Interviewer: What surface of the target does the binder cover?

Designer: Strands and neighbouring helices of a bacterial AAA domain-containing protein. The binder pairs backbones with those strands and lays a helix alongside. All structures and binding effects here are computed, not measured.

Interviewer: The target sequence is MAVGGKTVEEIRENKLEFQQGVLKMQIEQEADLDPKETVFLDRAIPDALAYYRFLGLQPDDLINDALTKVDYKKVFILERLPFIKDYARTENESEQLHIHSLIIEVYESLSLPVVHVPVLPPEERVQFILNNL

The starting binder is RRLPPTPRPPALAGDGRAVIVIVSDDPERSFAAFIEPFRRIFRVVDARVEVVNGRRRTVLEDADGYRYVFR

This is the structural model for those sequences.
Amino acid sequence: MAVGGKTVEEIRENKLEFQQGVLKMQIEQEADLDPKETVFLDRAIPDALAYYRFLGLQPDDLINDALTKVDYKKVFILERLPFIKDYARTENESEQLHIHSLIIEVYESLSLPVVHVPVLPPEERVQFILNNL
Amino acid sequence: RRLPPTPRPPALAGDGRAVIVIVSDDPERSFAAFIEPFRRIFRVVDARVEVVNGRRRTVLEDADGYRYVFR
């Protein structure tokens, strides 16, 4: 079936190429971190595997090799608030929740030092993270 | 009245590079909400936003010259 003049297979290949490009940039950025700095990342290489899964892409050598090389001191998973209501977005919100669930599954499936962070006021949350480094 | 500075945690004090991942359901908002309390808790003497290779990062520096990078 064609969508916008492209076959389903062409659309899937474009998604893969885009995700591989994003992943390559993330790999380069993490390899280029200054050894004299403490770096907090809001996105990291394992996130890419979650996006592969979300888009129905099979893991390839690029993501599999990258995952063997990650070296994080800690991964903090912030507990989301039980309910957030907004005026406009149900489908986009649903996709964001799905991607977030996949990201958690990926981080927990790897041998990474994961710590779950409870819902806390902002200063207490930072202190919790610092106390669990 | 300002809160007294919190001492730098020992885990950050001299281990060389430390990469810490923060996973949240809304990374842009959660990250911004994390950085501001971090500034208030530590004795940060310099805070800046840098653009490196087209990417923004926030850099906080404490009185001992130790850098905390958020990207």
């Amino acid at each position: 079936m064609a969508v916008g003049g492209k076959t389903v297979e062409e659309i899937r290949e474009n998604k893969l190429e885009f995700q591989q490009g994003v992943l390559k940039m993330q790999i380069e950025q993490e390899a280029d971190l200054d050894p004299k700095e403490t770096v907090f990342l809001d996105r990291a290489i394992p996130d890419a595997l979650a996006y592969y899964r979300f888009l129905g892409l099979q893991p390839d050598d690029l993501i599999n090799d990258a995952l063997t090389k990650v070296d994080y001191k800690k991964v903090f998973i912030l507990e989301r608030l039980p309910f957030i209501k907004d005026y406009a977005r149900t489908e986009n919100e649903s996709e964001q929740l799905h991607i977030h669930s996949l990201i958690i599954e990926v981080y927990e499936s790897l041998s990474l030092p994961v710590v779950h962070v409870p819902v806390l006021p902002p200063e207490e949350r930072v202190q919790f993270i610092l106390n669990n480094l | 009245r300002r809160l007294p500075p919190t001492p730098r945690p020992p885990a950050l004090a001299g281990d060389g590079r430390a990469v810490i991942v923060i996973v949240s359901d809304d990374p842009e908002r959660s990250f911004a909400a994390f950085i501001e309390p971090f500034r208030r808790i530590f004795r940060v003497v310099d805070a800046r936003v840098e653009v490196v290779n087209g990417r923004r990062r926030t850099v906080l520096e404490d009185a001992d010259g130790y850098r905390y990078v958020f990207r």

Substitutions are in the binder, and the contact partners we name are the target's. In the first trial, F31K replaces a helix residue resting on target F40, L41 and D42. What would you expect for binding?

Designer: Probably no change, so the start remains the running best. K31 forms a salt bridge with D42, which may offset the lost hydrophobic contacts.

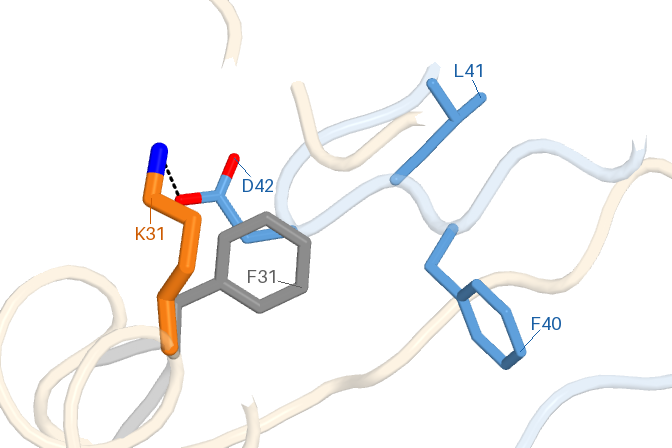
F31K beside target F40, L41 and D42, with the old side chain gray, the new orange and target residues blue. Throughout, dashed lines are the polar contacts of just the one model drawn; the text follows the consensus of the predictions, so the two can differ.

Interviewer: Strand residue R67 salt-bridges to E37 and pairs with T38's backbone, while F70 touches target F40. Do R67Q and F70L strengthen or weaken the complex?

Designer: They weaken it greatly, by prediction. Q67 only grazes T38, and L70 only grazes F40. Losing charge and bulk may loosen this strand, though neither substitution is isolated.

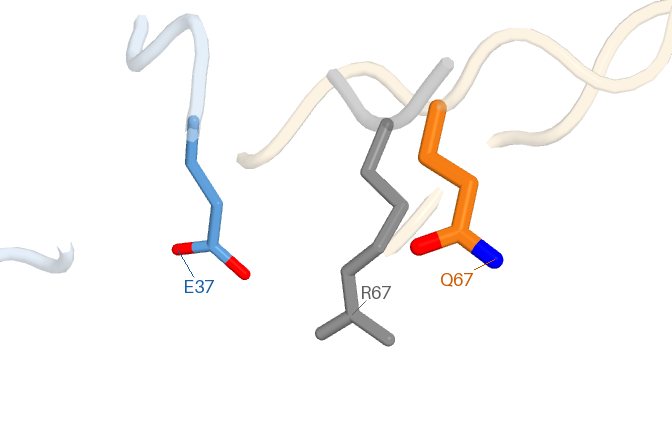
R67Q with target E37.

Interviewer: In the helix, P27 touches D42 and F38 touches target F40. Do P27R and F38V do anything?

Designer: Yes, predicted binding weakens. R27 finds no lasting partner, and V38 contacts V126 instead. Losing either proline's rigidity or the aromatic ring could explain it.

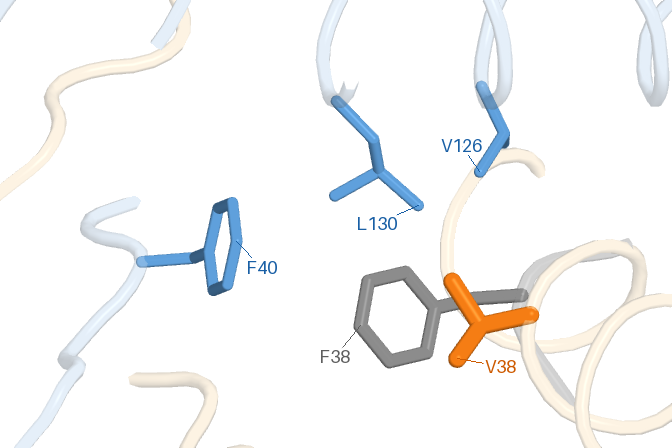
F38V with target F40, V126 and L130.

Interviewer: Loop residue S24 touches L78, and its backbone hydrogen-bonds to H100. What's the effect of S24G?

Designer: Neutral, as modelled. Glycine's backbone bonds to R43 instead, perhaps compensating.

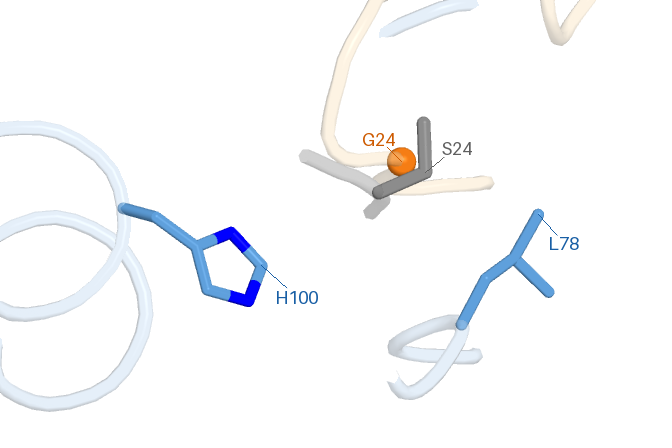
S24G with target L78 and H100.

Interviewer: The binder's helix residue R40 salt-bridges to E123. What do you expect from R40G?

Designer: Probably nothing. Glycine has no stable contact, so the bridge seems dispensable.

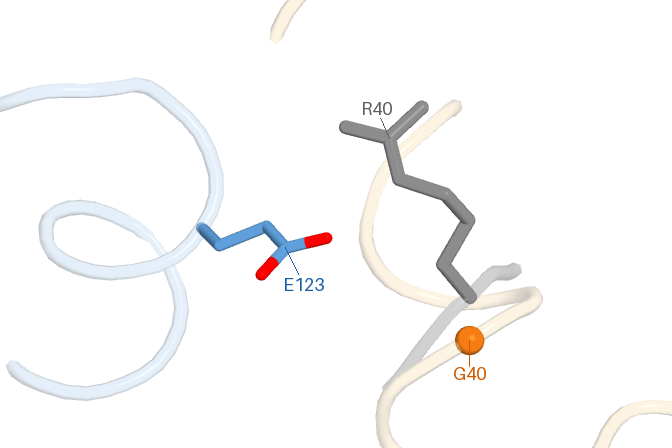
R40G with target E123.

Interviewer: Loop residue L3 has no regular partner. Strand residue V23 pairs with F76 and L78 and touches I77 and Y107. Do L3F and V23I strengthen or weaken binding?

Designer: Neither, in the prediction. F3 stays free, while I23 keeps those contacts and reaches I103. There appears to be room for an extra methyl group.

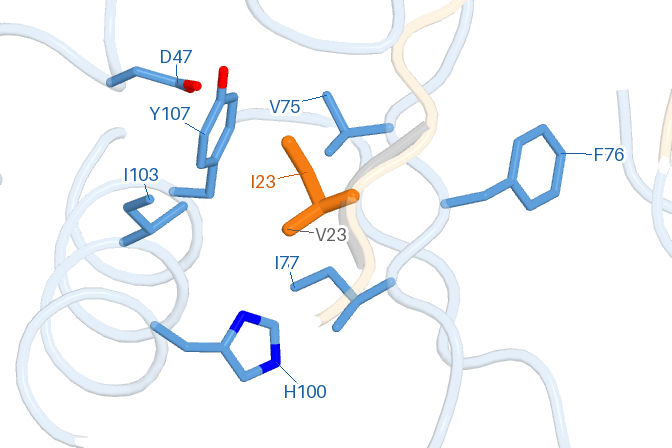
V23I with target residues including I77, I103 and Y107.

Interviewer: Loop residue A11 brushes K73 and L133, and R40 still has its bridge. Do A11D and R40V do anything at all?

Designer: Not really, they're predicted to be neutral. Neither new residue holds a contact, again suggesting the bridge matters little.

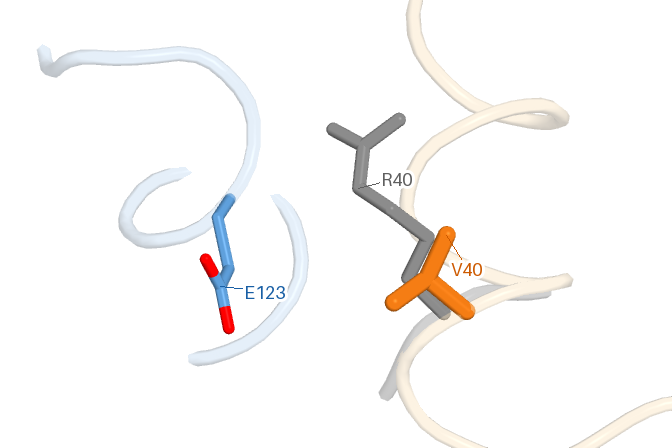
R40V with target E123.

Interviewer: In the helix, A33 grazes P122 and R125, and F42 rests on L130. What's the effect of A33V with F42Y?

Designer: Negative, as computed. V33 only brushes R125, and Y42 largely loses L130. A hydroxyl may suit that hydrophobic spot poorly, but the valine could also be responsible.

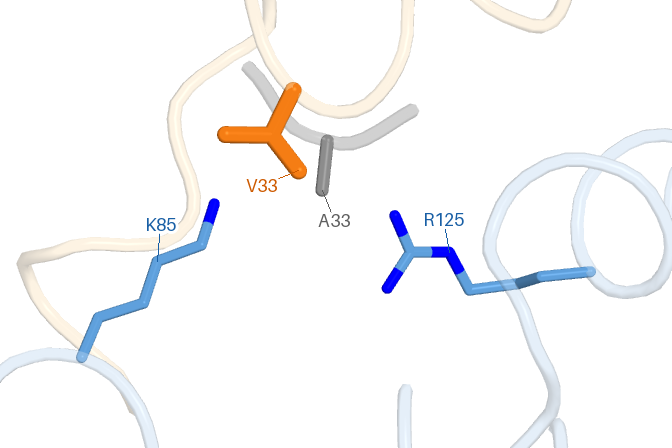
A33V with target K85 and R125.

Interviewer: Loop residue R17 touches L33 and P35. Strand residue I20 pairs with V39 and L41 and touches target F40, F76 and L133. What should R17Q and I20V do?

Designer: Probably nothing. Both retain those contacts, which may explain the tolerance, and Q17 adds a hydrogen bond to D34's backbone.

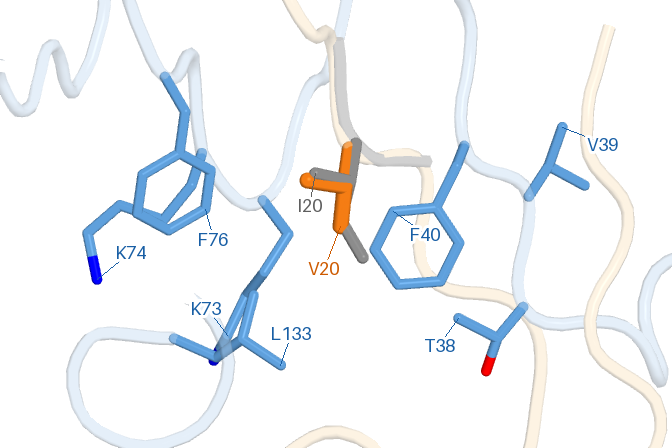
I20V with target residues including F40, F76 and L133.

Interviewer: Helix residue S30 just reaches L78. Does S30E strengthen or weaken the complex?

Designer: It's predicted to strengthen it, and becomes the running best. Glutamate lies against L78 and salt-bridges to R125. Its length and negative charge seem to suit a hydrophobic patch beside an arginine.

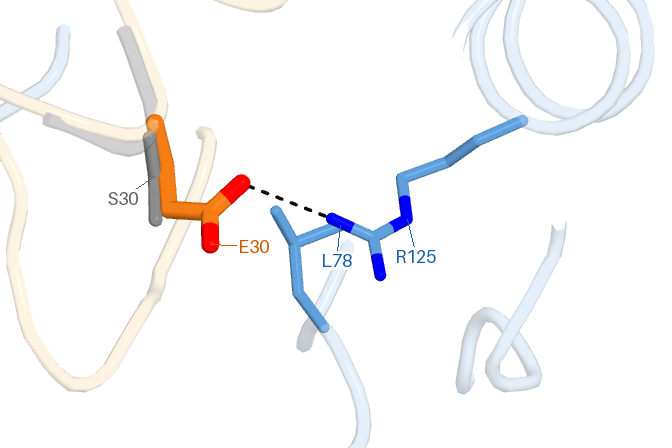
S30E with target L78 and R125.

Interviewer: In the opening loop, P5 has no lasting partner and D15 grazes P35. Do P5E and D15E do anything?

Designer: Not in the prediction. Neither glutamate engages the target, which probably explains it.

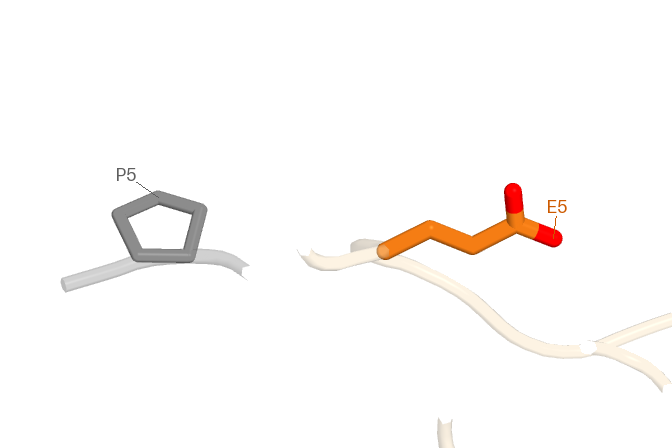
P5E, with the old binder laid onto the new pose and no target residue nearby.

Interviewer: Now P5G changes that free proline, and F31Y the ring against target F40, L41 and D42. Their effect?

Designer: Negative, as modelled. G5 stays unengaged, while Y31 keeps its contacts and hydrogen-bonds to the backbones of F40 and L41. Binder R55 also comes near the like-charged R43. That repulsion or a floppier loop might contribute, but the cause is unresolved.

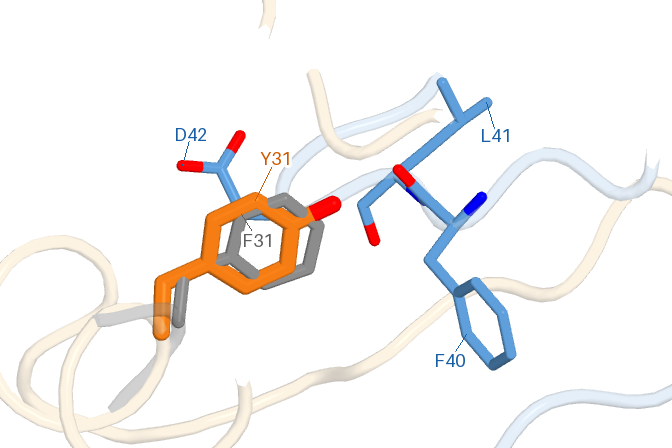
F31Y with target F40, L41 and D42.

Interviewer: Terminal strand residue R71 touches Q29, L33, V39 and L41, and pairs with target F40 and D42. What do you expect from R71I?

Designer: Probably no change. Isoleucine loses L33 but keeps the rest, suggesting the backbone pairing matters more than the charge.

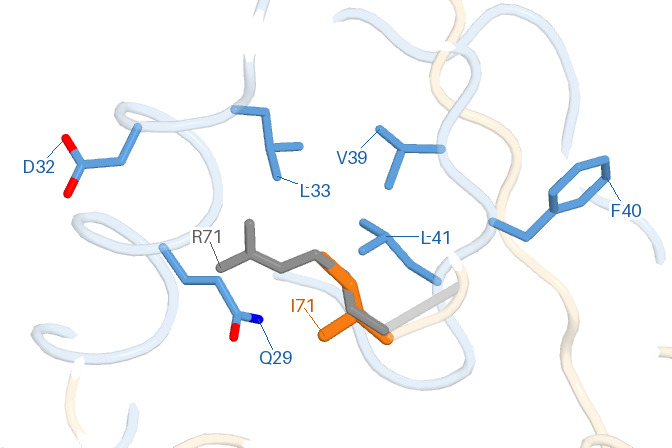
R71I with target residues including L33, V39 and L41.

Interviewer: Neither R1 nor P5 holds onto the target. Do R1Q and P5M strengthen or weaken binding?

Designer: Neither, by prediction. Both replacements stay free, so this tail appears peripheral.

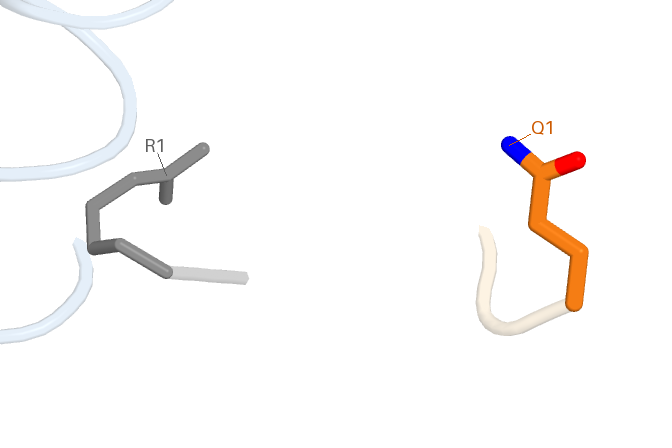
R1Q, with the old binder laid onto the new pose and no target residue nearby.

Interviewer: Strand residue A18 pairs with V39's backbone, and R71 sits as before. Do A18I and R71Q do anything?

Designer: Yes, predicted binding strengthens, giving a new running best. I18 pairs with V39 and L41 and touches target F40, F76 and L133, as I20 did, hinting that the strand shifts. Q71 keeps its backbone bonds, V39 and L41. Added hydrophobic bulk may help, though the credit can't be divided.

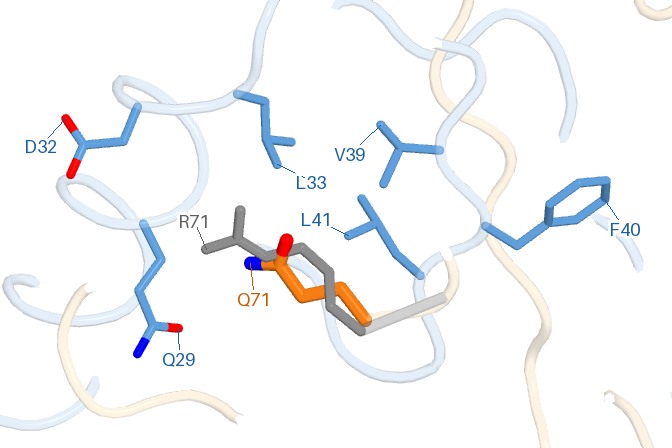
R71Q with target residues including V39, F40 and L41.

Interviewer: In that design, strand residue I22 touches L78, and helix residue F42 has no lasting contact. What's the effect of I22L with F42M?

Designer: Positive, as computed, so both join the running best. L22 meets target F40 and F76 and pairs with L41, while M42 reaches L130. This resembles the starting arrangement, with I18 now against T38 and K73. Better hydrophobic fit at either position could be the reason.

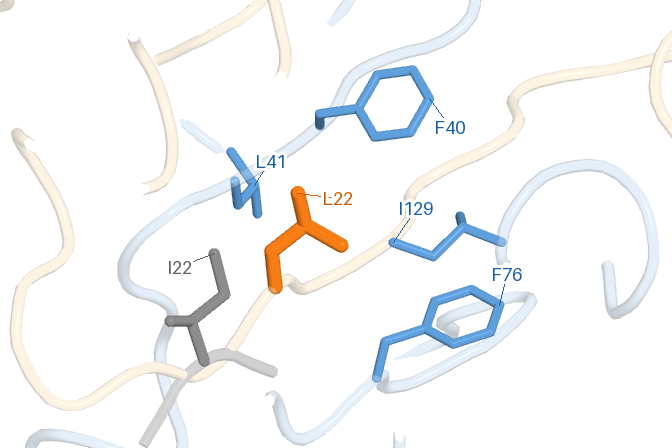
I22L with target F40, L41, F76 and I129, the old binder laid onto the new pose.

Interviewer: Loop residue N53 hydrogen-bonds to Q29 and D32, and F70 touches target F40. What would you expect from N53F with F70V?

Designer: Probably much weaker binding. F53 touches E28, Q29 and D32 but loses the D32 hydrogen bond. V70 still touches F40, though binder L22 no longer does. A ring may suit that acidic patch poorly, or valine may be too small.

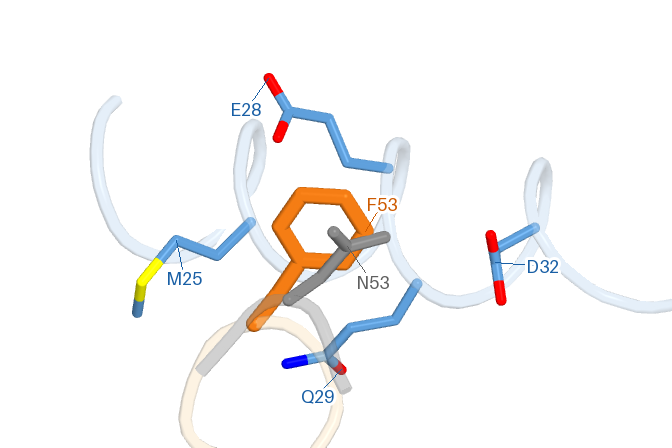
N53F with target M25, E28, Q29 and D32.

Interviewer: Which design is best overall?

Designer: The one carrying A18I, I22L, S30E, F42M and R71Q, predicted to bind far better than the start, with a confidently modelled interface.

Its sequence is RRLPPTPRPPALAGDGRIVIVLVSDDPEREFAAFIEPFRRIMRVVDARVEVVNGRRRTVLEDADGYRYVFQ

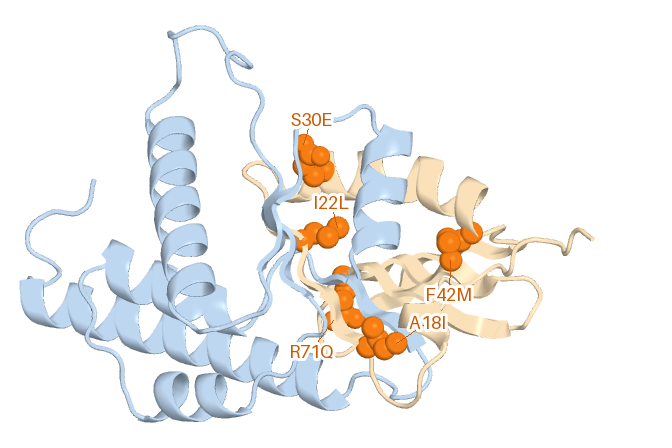
The final complex, with the target pale blue, the binder pale orange and changed side chains as orange spheres.

Interviewer: What does this target want from a binder?

Designer: The predictions favor backbone pairing through binder positions 18 to 23 and 67 to 71, with aliphatic side chains along the first stretch. They favor hydrophobic cover for target F40, F76, V126 and L130, supplied by binder I20, L22, F34, F38, M42 and F70. The clearest single gain is glutamate at 30, facing R125. The tail and the charges at 40 and 71 look adaptable.

They argue against shrinking F70, since both large predicted losses include that change, though always alongside another. With the same caution, they favor keeping P27, F38, N53 and R67, and avoiding tyrosine at 31 or 42.